Biochemist: What surface does the binder cover on this target, a bacterial SEFIR domain-containing protein?

Structural biologist: A mostly helical patch with some adjoining loop, mixing charged and nonpolar side chains. All structures and binding outcomes here are predicted rather than measured.

Biochemist: The target sequence is: MNDKNNSNENPKLFISYSWSSPDHEEWVLNLAEELVAAGVNVILDKWDLKEGNDAYAFMEKMVTDPDINKVILICDKEYAEKADDRSGGVGTETQIISQEIYEEVDQNKFVGIVKERDEDGKAYLPTYYKSRIYIDLSDEEEYAKNFERLVRWIYDKPLHIKPPIGEKPYL

The starting design, a 78-residue minibinder, is: MEKEKIARLKRRLERTFKLLKYILREVLSPEEFEKSVAEIKELMSKPTSVEEYEALNPILREFFAAALKLLQEREERR

Predicted complex (target, then binder):
Amino acid sequence: MNDKNNSNENPKLFISYSWSSPDHEEWVLNLAEELVAAGVNVILDKWDLKEGNDAYAFMEKMVTDPDINKVILICDKEYAEKADDRSGGVGTETQIISQEIYEEVDQNKFVGIVKERDEDGKAYLPTYYKSRIYIDLSDEEEYAKNFERLVRWIYDKPLHIKPPIGEKPYL
Amino acid sequence: MEKEKIARLKRRLERTFKLLKYILREVLSPEEFEKSVAEIKELMSKPTSVEEYEALNPILREFFAAALKLLQEREERR
Repeated sequence: MNDKNNSNENPKLFISYSWSSPDHEEWVLNLAEELVAAGVNVILDKWDLKEGNDAYAFMEKMVTDPDINKVILICDKEYAEKADDRSGGVGTETQIISQEIYEEVDQNKFVGIVKERDEDGKAYLPTYYKSRIYIDLSDEEEYAKNFERLVRWIYDKPLHIKPPIGEKPYL
Repeated sequence: MEKEKIARLKRRLERTFKLLKYILREVLSPEEFEKSVAEIKELMSKPTSVEEYEALNPILREFFAAALKLLQEREERR
């Protein structure tokens, strides 16, 4: 009964990303290691996908797994293009994510991470995510600040919390 | 190539240091912050080989994890 318990204290996070280039994969791995240092229980294909297993089945399982608290979508050019190419597929990772985002106005499981912008400064984002607030990690000068925003989102501890309404004094 | 690997390791170390500085600024007094940053910069100036850079990276990550713990503890007391 209690075999899976311990994830309650460390949020379990899946990183969805494209194998766009060796440099991109290293960037994602470094981000994953930074999140582990922040106490996040990160699930990453390089750590958790065993040889011989189907990568697509793994990704689909992760985005549907109720034990996964949070999913970040590493949005570079290839990720956004592949997501849009696959949007019509039944049961694919993209279809599952888009359905959850479209069905839940106030969903709190998925966030887009902007890794790359085009030459006009426009973020690469899947179509299903374009109207949603994202976290921008594409700018090295803002990376540390936005990394903290990411960690706070993962822990559900936003930087700007409405203060509690004070108790009425007793006289 | 060793030169390229050193360059990548150095960039990785600098990124960890930027994260560490950002958090330390939140948890330390200005005087403590400047002292800590200077000490870490001195430590980062010493590596000259792949092995030395590789050894330093986990040390900085442990400093980063410790700094995040301090930040979390401060916010829980608010």

Each trial is compared with the template, the best design so far. The first replacement is Ala65 to Asn, in the binder's third helix. Does it lose predicted affinity?

Structural biologist: The starting design has no reliable docking position, so Ala65 has no known partner. Yes, predicted affinity is lost. The variant has no reliable position either, so contacts cannot explain why.

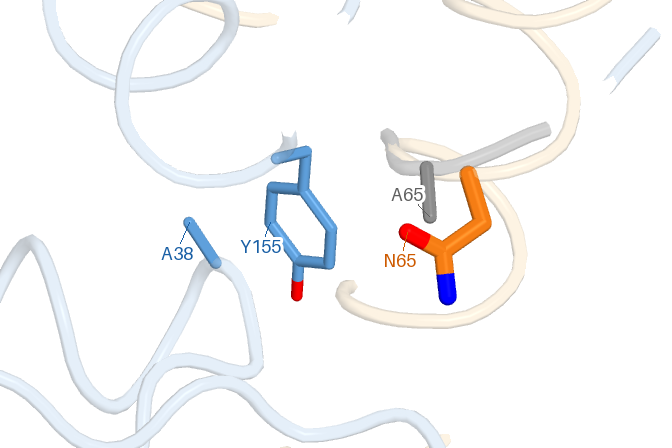
Ala65 to Asn near target Ala38 and Tyr155, with the old binder laid onto the new pose, the old side chain gray, the new one orange and target residues blue. Here and below, any dashes link polar atoms that lie close in one sampled model; a bond that most other predictions lack is treated as absent in the text.

Biochemist: Would Arg12 to Lys, in the first helix, make a stronger or a weaker candidate?

Structural biologist: Arg12 likewise has no assignable contacts. Stronger, the prediction suggests, and this becomes the template. The binder now docks convincingly, with Lys12 forming a salt bridge to target Glu33. Both side chains are positive, so lysine's shape may simply fit better.

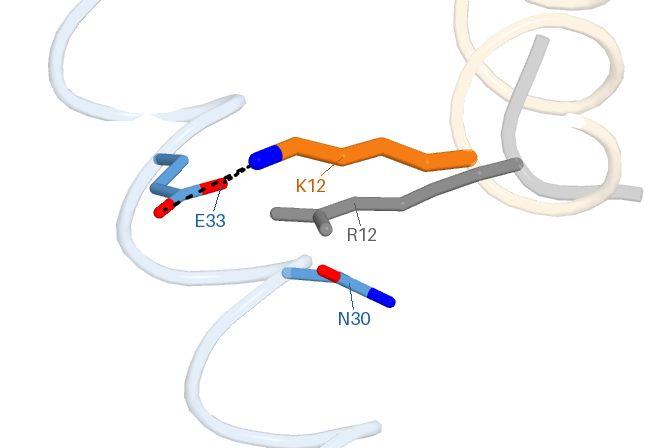
Arg12 to Lys, with target Asn30 and Glu33.

Biochemist: If the binder carried Leu19 to Val, would binding get stronger?

Structural biologist: Leu19, in the first helix, nestles against target Glu34, Tyr143, Ala144 and Phe147. No, predicted binding would weaken sharply. The docking becomes uncertain, perhaps because the shorter valine cannot fill that space.

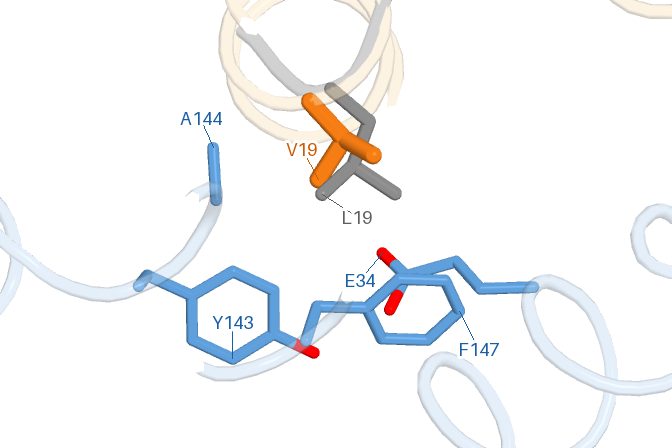
Leu19 to Val, laid onto the earlier pose, with target Glu34, Tyr143, Ala144 and Phe147.

Biochemist: Does Glu26 to Lys, farther along that helix, lose affinity?

Structural biologist: The binder's Glu26 sits near another negative charge, target Glu148. No, it gains predicted affinity and becomes the template. Lys26 forms a salt bridge with Glu148, and binder Tyr22 gains a hydrogen bond to the same residue. Turning repulsion into attraction probably outweighs lying near the target's positive Arg152.

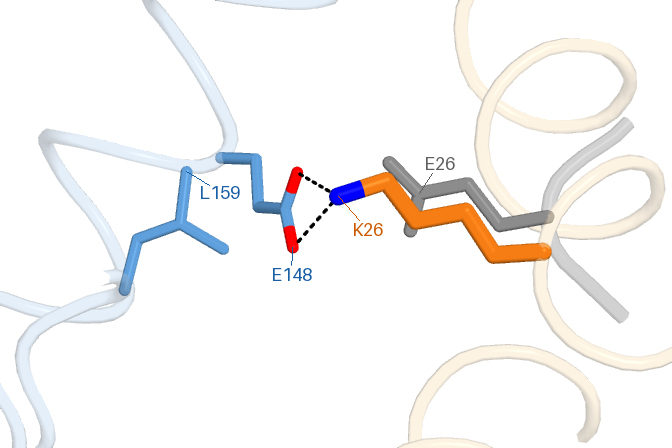
Glu26 to Lys, with target Glu148 and Leu159.

Biochemist: Is Arg15 to Glu a stronger or a weaker candidate?

Structural biologist: Arg15, also in the first helix, makes a salt bridge with target Glu34, and both rests against and hydrogen-bonds to Tyr143. Weaker, by the prediction. The binder shifts, and Glu15 hydrogen-bonds to target Asn30 but lies near the like charge of Glu34. Losing arginine's contacts is the likely cost.

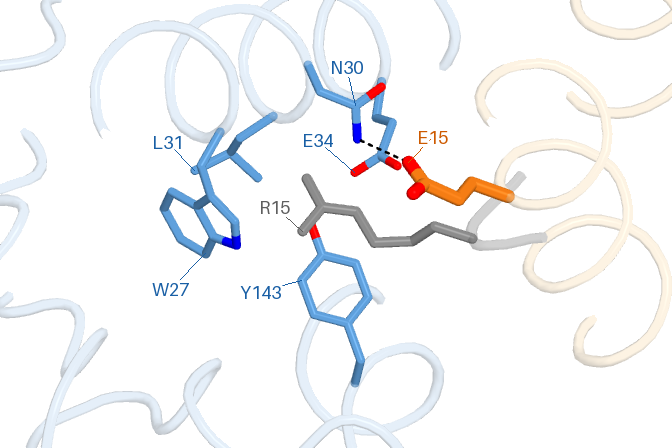
Arg15 to Glu, with target Trp27, Asn30, Leu31, Glu34 and Tyr143.

Biochemist: With Leu19 to Phe, would binding get stronger?

Structural biologist: This again replaces the leucine lodged among target Glu34, Tyr143, Ala144 and Phe147. No, it is predicted to be far weaker. No dependable binding position remains. The ring may be too bulky, which suggests hydrophobicity alone is not enough.

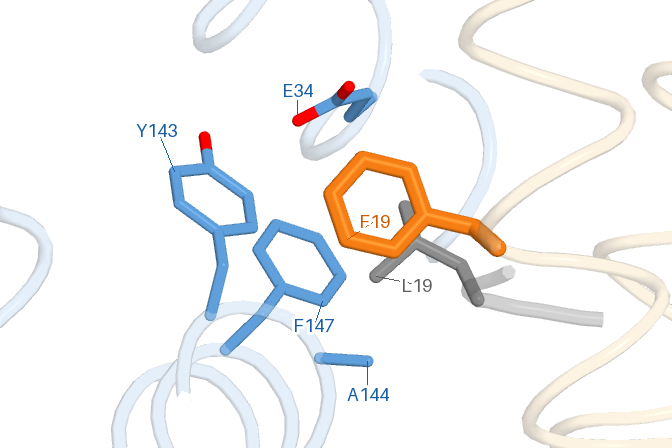
Leu19 to Phe, with target Glu34, Tyr143, Ala144 and Phe147.

Biochemist: Does Arg8 to Glu, early in the first helix, cost affinity?

Structural biologist: Arg8 forms a salt bridge with the target's Glu26. No, predicted affinity is about preserved, and the template stays. Glu8 lies against that glutamate despite their matching charges. The bridge may contribute little, as is common where water screens the charges.

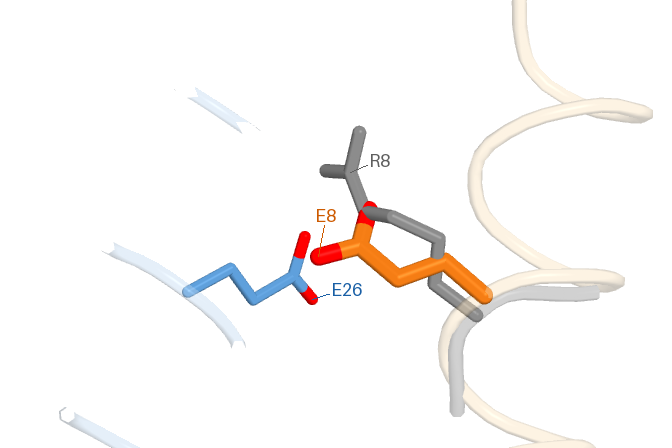
Arg8 to Glu, with target Glu26.

Biochemist: On the present template, would Ala65 to Asn be stronger or weaker?

Structural biologist: Here Ala65 only grazes target Ala37. Stronger, it seems from the prediction, and Asn65 is carried forward. Its amide hydrogen-bonds to the backbone of Ala37. The same replacement hurt the starting design, so its value probably depends on the binder already being seated.

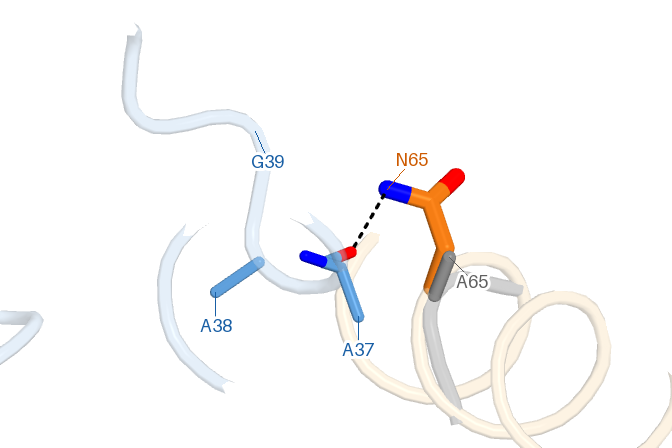
Ala65 to Asn, with target Ala37, Ala38 and Gly39.

Biochemist: If the binder carried Leu19 to Tyr, would it bind more tightly?

Structural biologist: Leu19 still contacts the same four target residues, including the rings of Tyr143 and Phe147. No, modelled binding would weaken greatly, and the docking is again unresolved. With valine and phenylalanine, this points to a site that is particular about size and shape.

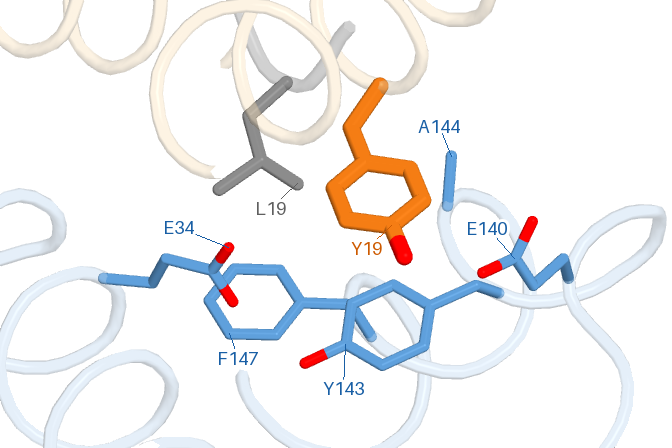
Leu19 to Tyr, with target Glu34, Glu140, Tyr143, Ala144 and Phe147.

Biochemist: Does Arg15 to Ala lose affinity?

Structural biologist: It removes the side chain holding target Glu34 and Tyr143. Yes, much predicted affinity is lost. Ala15 just brushes Glu34, and binder Lys18 loses its hydrogen bond to the backbone of target Glu140. Alanine costs more than glutamate did, so reach and hydrogen bonding probably matter alongside charge.

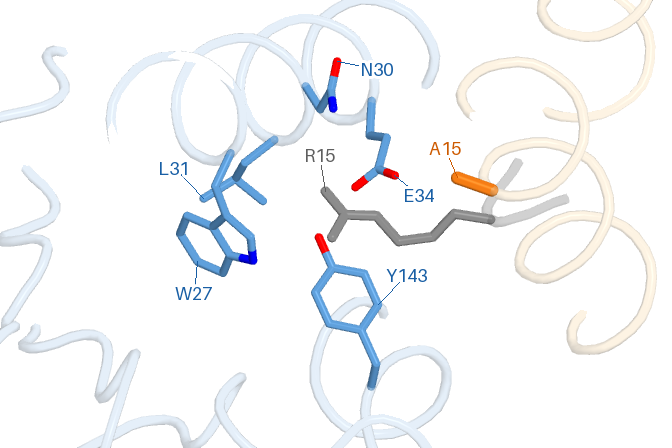
Arg15 to Ala, with target Trp27, Asn30, Leu31, Glu34 and Tyr143.

Biochemist: Would Leu68 to Glu together with Glu76 to Gln be stronger or weaker?

Structural biologist: Both are in the third helix, where Leu68 leans on target Ala38 and Glu76 has no lasting contact. Weaker, the model suggests. Glu68 lies near the negative target Glu148, and Gln76 skims Lys157. The binder shifts, bringing its Phe64 against target Ala37 and Ala38 but breaking Lys18's hydrogen bond and Lys26's salt bridge. Charging a nonpolar contact is a plausible cause, though neither replacement is tested alone.

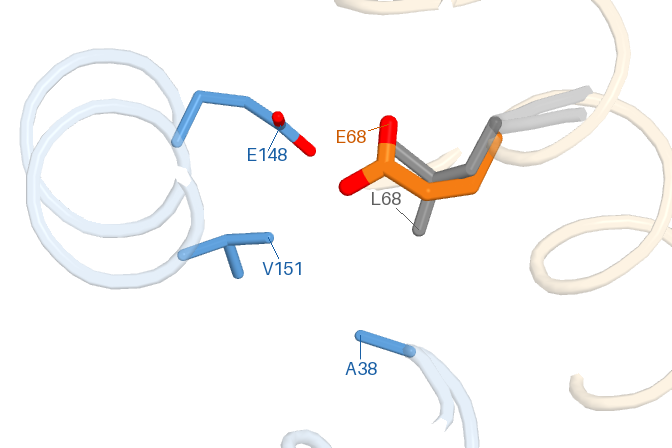
Leu68 to Glu, with target Ala38, Glu148 and Val151.

Biochemist: With both Arg15 to Leu and Leu19 to Ala, would binding strengthen?

Structural biologist: The original residues share target Glu34 and Tyr143, and Leu19 also reaches Ala144 and Phe147. No, it is expected to weaken drastically. The binder has no credible placement. Polar bonds and close packing are probably lost together, but their shares cannot be separated.

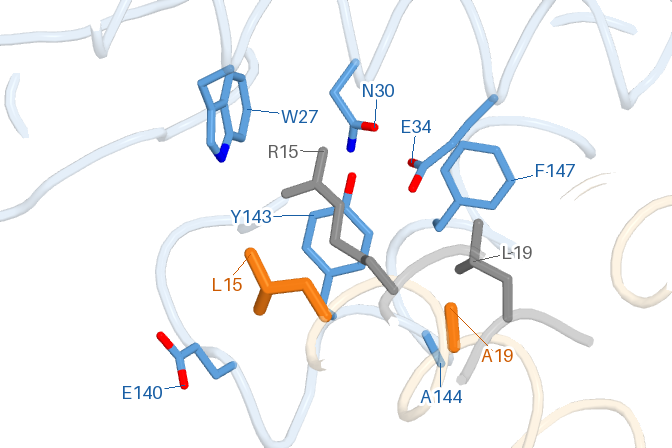
Arg15 to Leu and Leu19 to Ala, with target Trp27, Asn30, Glu34, Glu140, Tyr143, Ala144 and Phe147.

Biochemist: Does Glu75 to Asn, late in the third helix, lose affinity?

Structural biologist: Glu75 forms a salt bridge with target Arg152. Yes, computed affinity falls. The shorter, neutral Asn75 hardly reaches Arg152. Binder Lys26 is no longer near that positive charge, but any relief apparently fails to repay the lost bridge.

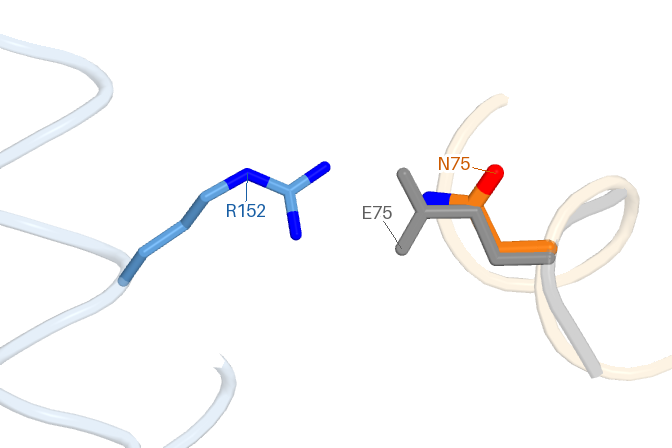
Glu75 to Asn, with target Arg152.

Biochemist: Would Phe64 to Pro make a stronger or a weaker candidate?

Structural biologist: Phe64, in the third helix, rests against target Phe147. Far weaker, according to the prediction, with no trustworthy docking. Proline removes the aromatic contact and tends to disrupt helices, and either could be responsible.

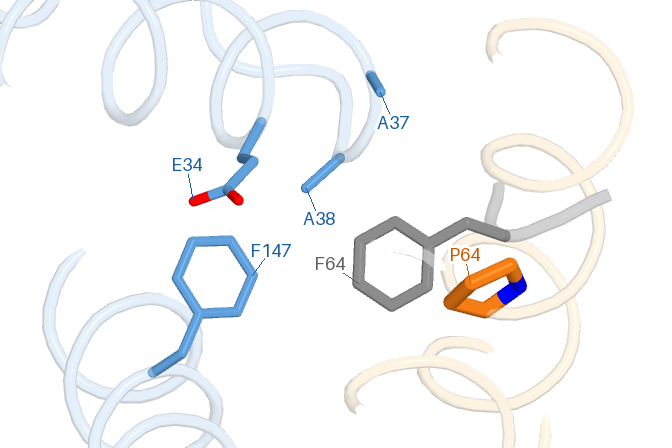
Phe64 to Pro, with target Glu34, Ala37, Ala38 and Phe147.

Biochemist: If the first helix carried Lys18 to Asp and Tyr22 to His, would binding get stronger?

Structural biologist: Lys18 hydrogen-bonds to the backbone of target Glu140, while Tyr22 lies against Ala144, Lys145 and Glu148. Yes, predicted binding would get stronger, and both enter the template. Asp18 gives up that bond and only grazes Ala144. His22 keeps tyrosine's three neighbors and hydrogen-bonds to Glu148. The smaller ring may suit that spot, but neither replacement can be credited alone.

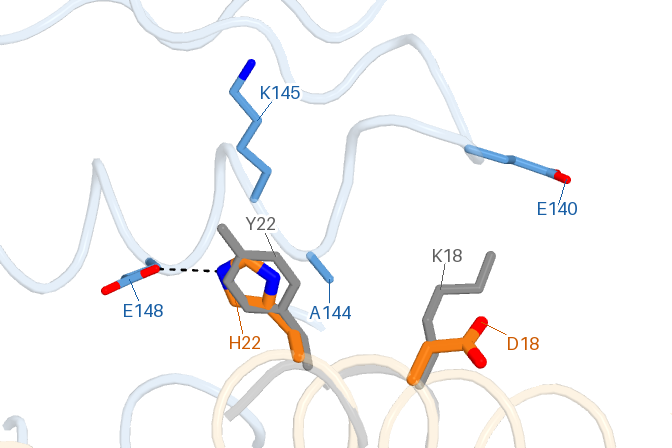
Lys18 to Asp and Tyr22 to His, with target Glu140, Ala144, Lys145 and Glu148.

Biochemist: Does Leu43 to Glu, in the second helix, lose affinity?

Structural biologist: Leu43 has no persistent contact with the target. No, predicted affinity is essentially preserved, and the template is unchanged. Glu43 makes no steady contact either, which probably explains the indifference.

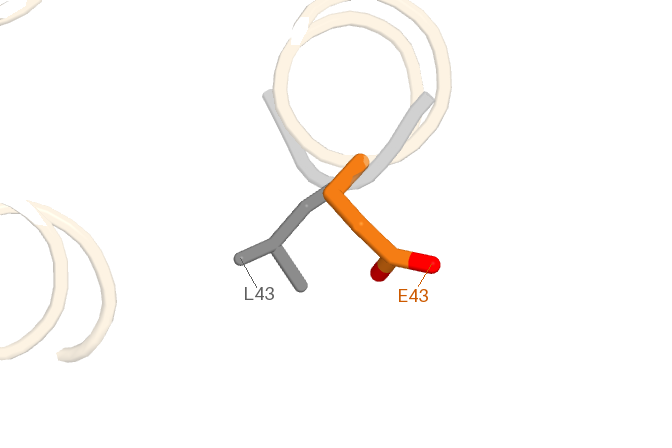
Leu43 to Glu, with no target residue close enough to be drawn.

Biochemist: Would Ile23 to His, in the first helix, be stronger or weaker?

Structural biologist: Ile23 presses against target Glu148. Weaker, it appears from the model. His23 scarcely meets Glu148, although binder Phe64 gains contact with target Ala37. Isoleucine's branched hydrocarbon probably fits this spot better than a polar ring.

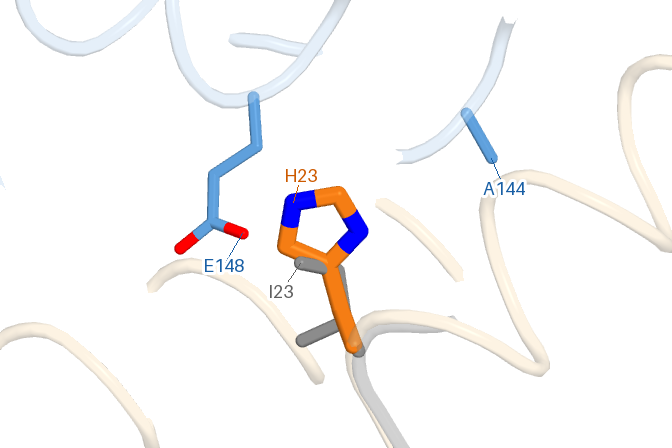
Ile23 to His, with target Ala144 and Glu148.

Biochemist: Which design is best overall?

Structural biologist: The one carrying Arg12 to Lys, Lys18 to Asp, Tyr22 to His, Glu26 to Lys and Ala65 to Asn. It is predicted to bind far better than the start, with a confidently modelled interface.

Its sequence is: MEKEKIARLKRKLERTFDLLKHILRKVLSPEEFEKSVAEIKELMSKPTSVEEYEALNPILREFFNAALKLLQEREERR

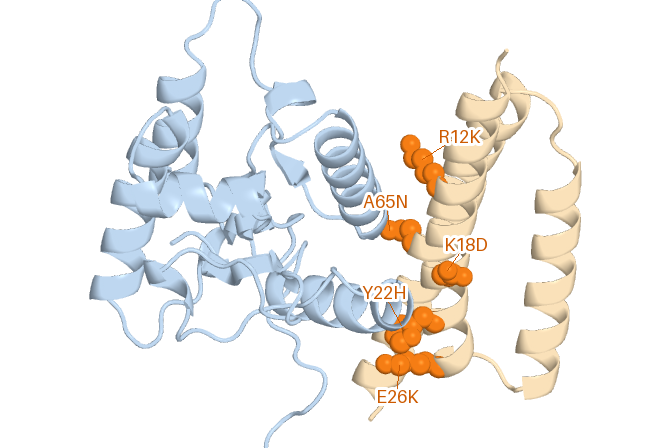
The whole final complex, with the target pale blue, the binder pale orange and side chains that differ from the start as orange spheres.

Biochemist: So what does this target want from a binder?

Structural biologist: The predictions favor a snug nonpolar center surrounded by complementary polar groups, supplied by the binder's first and third helices. At the center, Leu19 and Phe64 both meet target Phe147, while Ile23 and Leu68 add packing against target Glu148 and Ala38.

Around them, the models favor positive side chains facing the target's glutamates: Lys12 at Glu33, Lys26 at Glu148, and especially Arg15 at Glu34, where it also engages Tyr143. Binder Arg61 bridges to Glu33 too, though it is untested. Target Arg152 calls for the negative Glu75, and the backbone of target Ala37 suits Asn65 once the binder is seated. His22 and Asp18 are favored as a pair, while binder positions 8 and 43 tolerate glutamate.

The predictions argue against a smaller or aromatic residue at binder position 19, giving up Arg15 or Glu75, proline at 64, histidine at 23 and, less certainly, a negative charge at 68.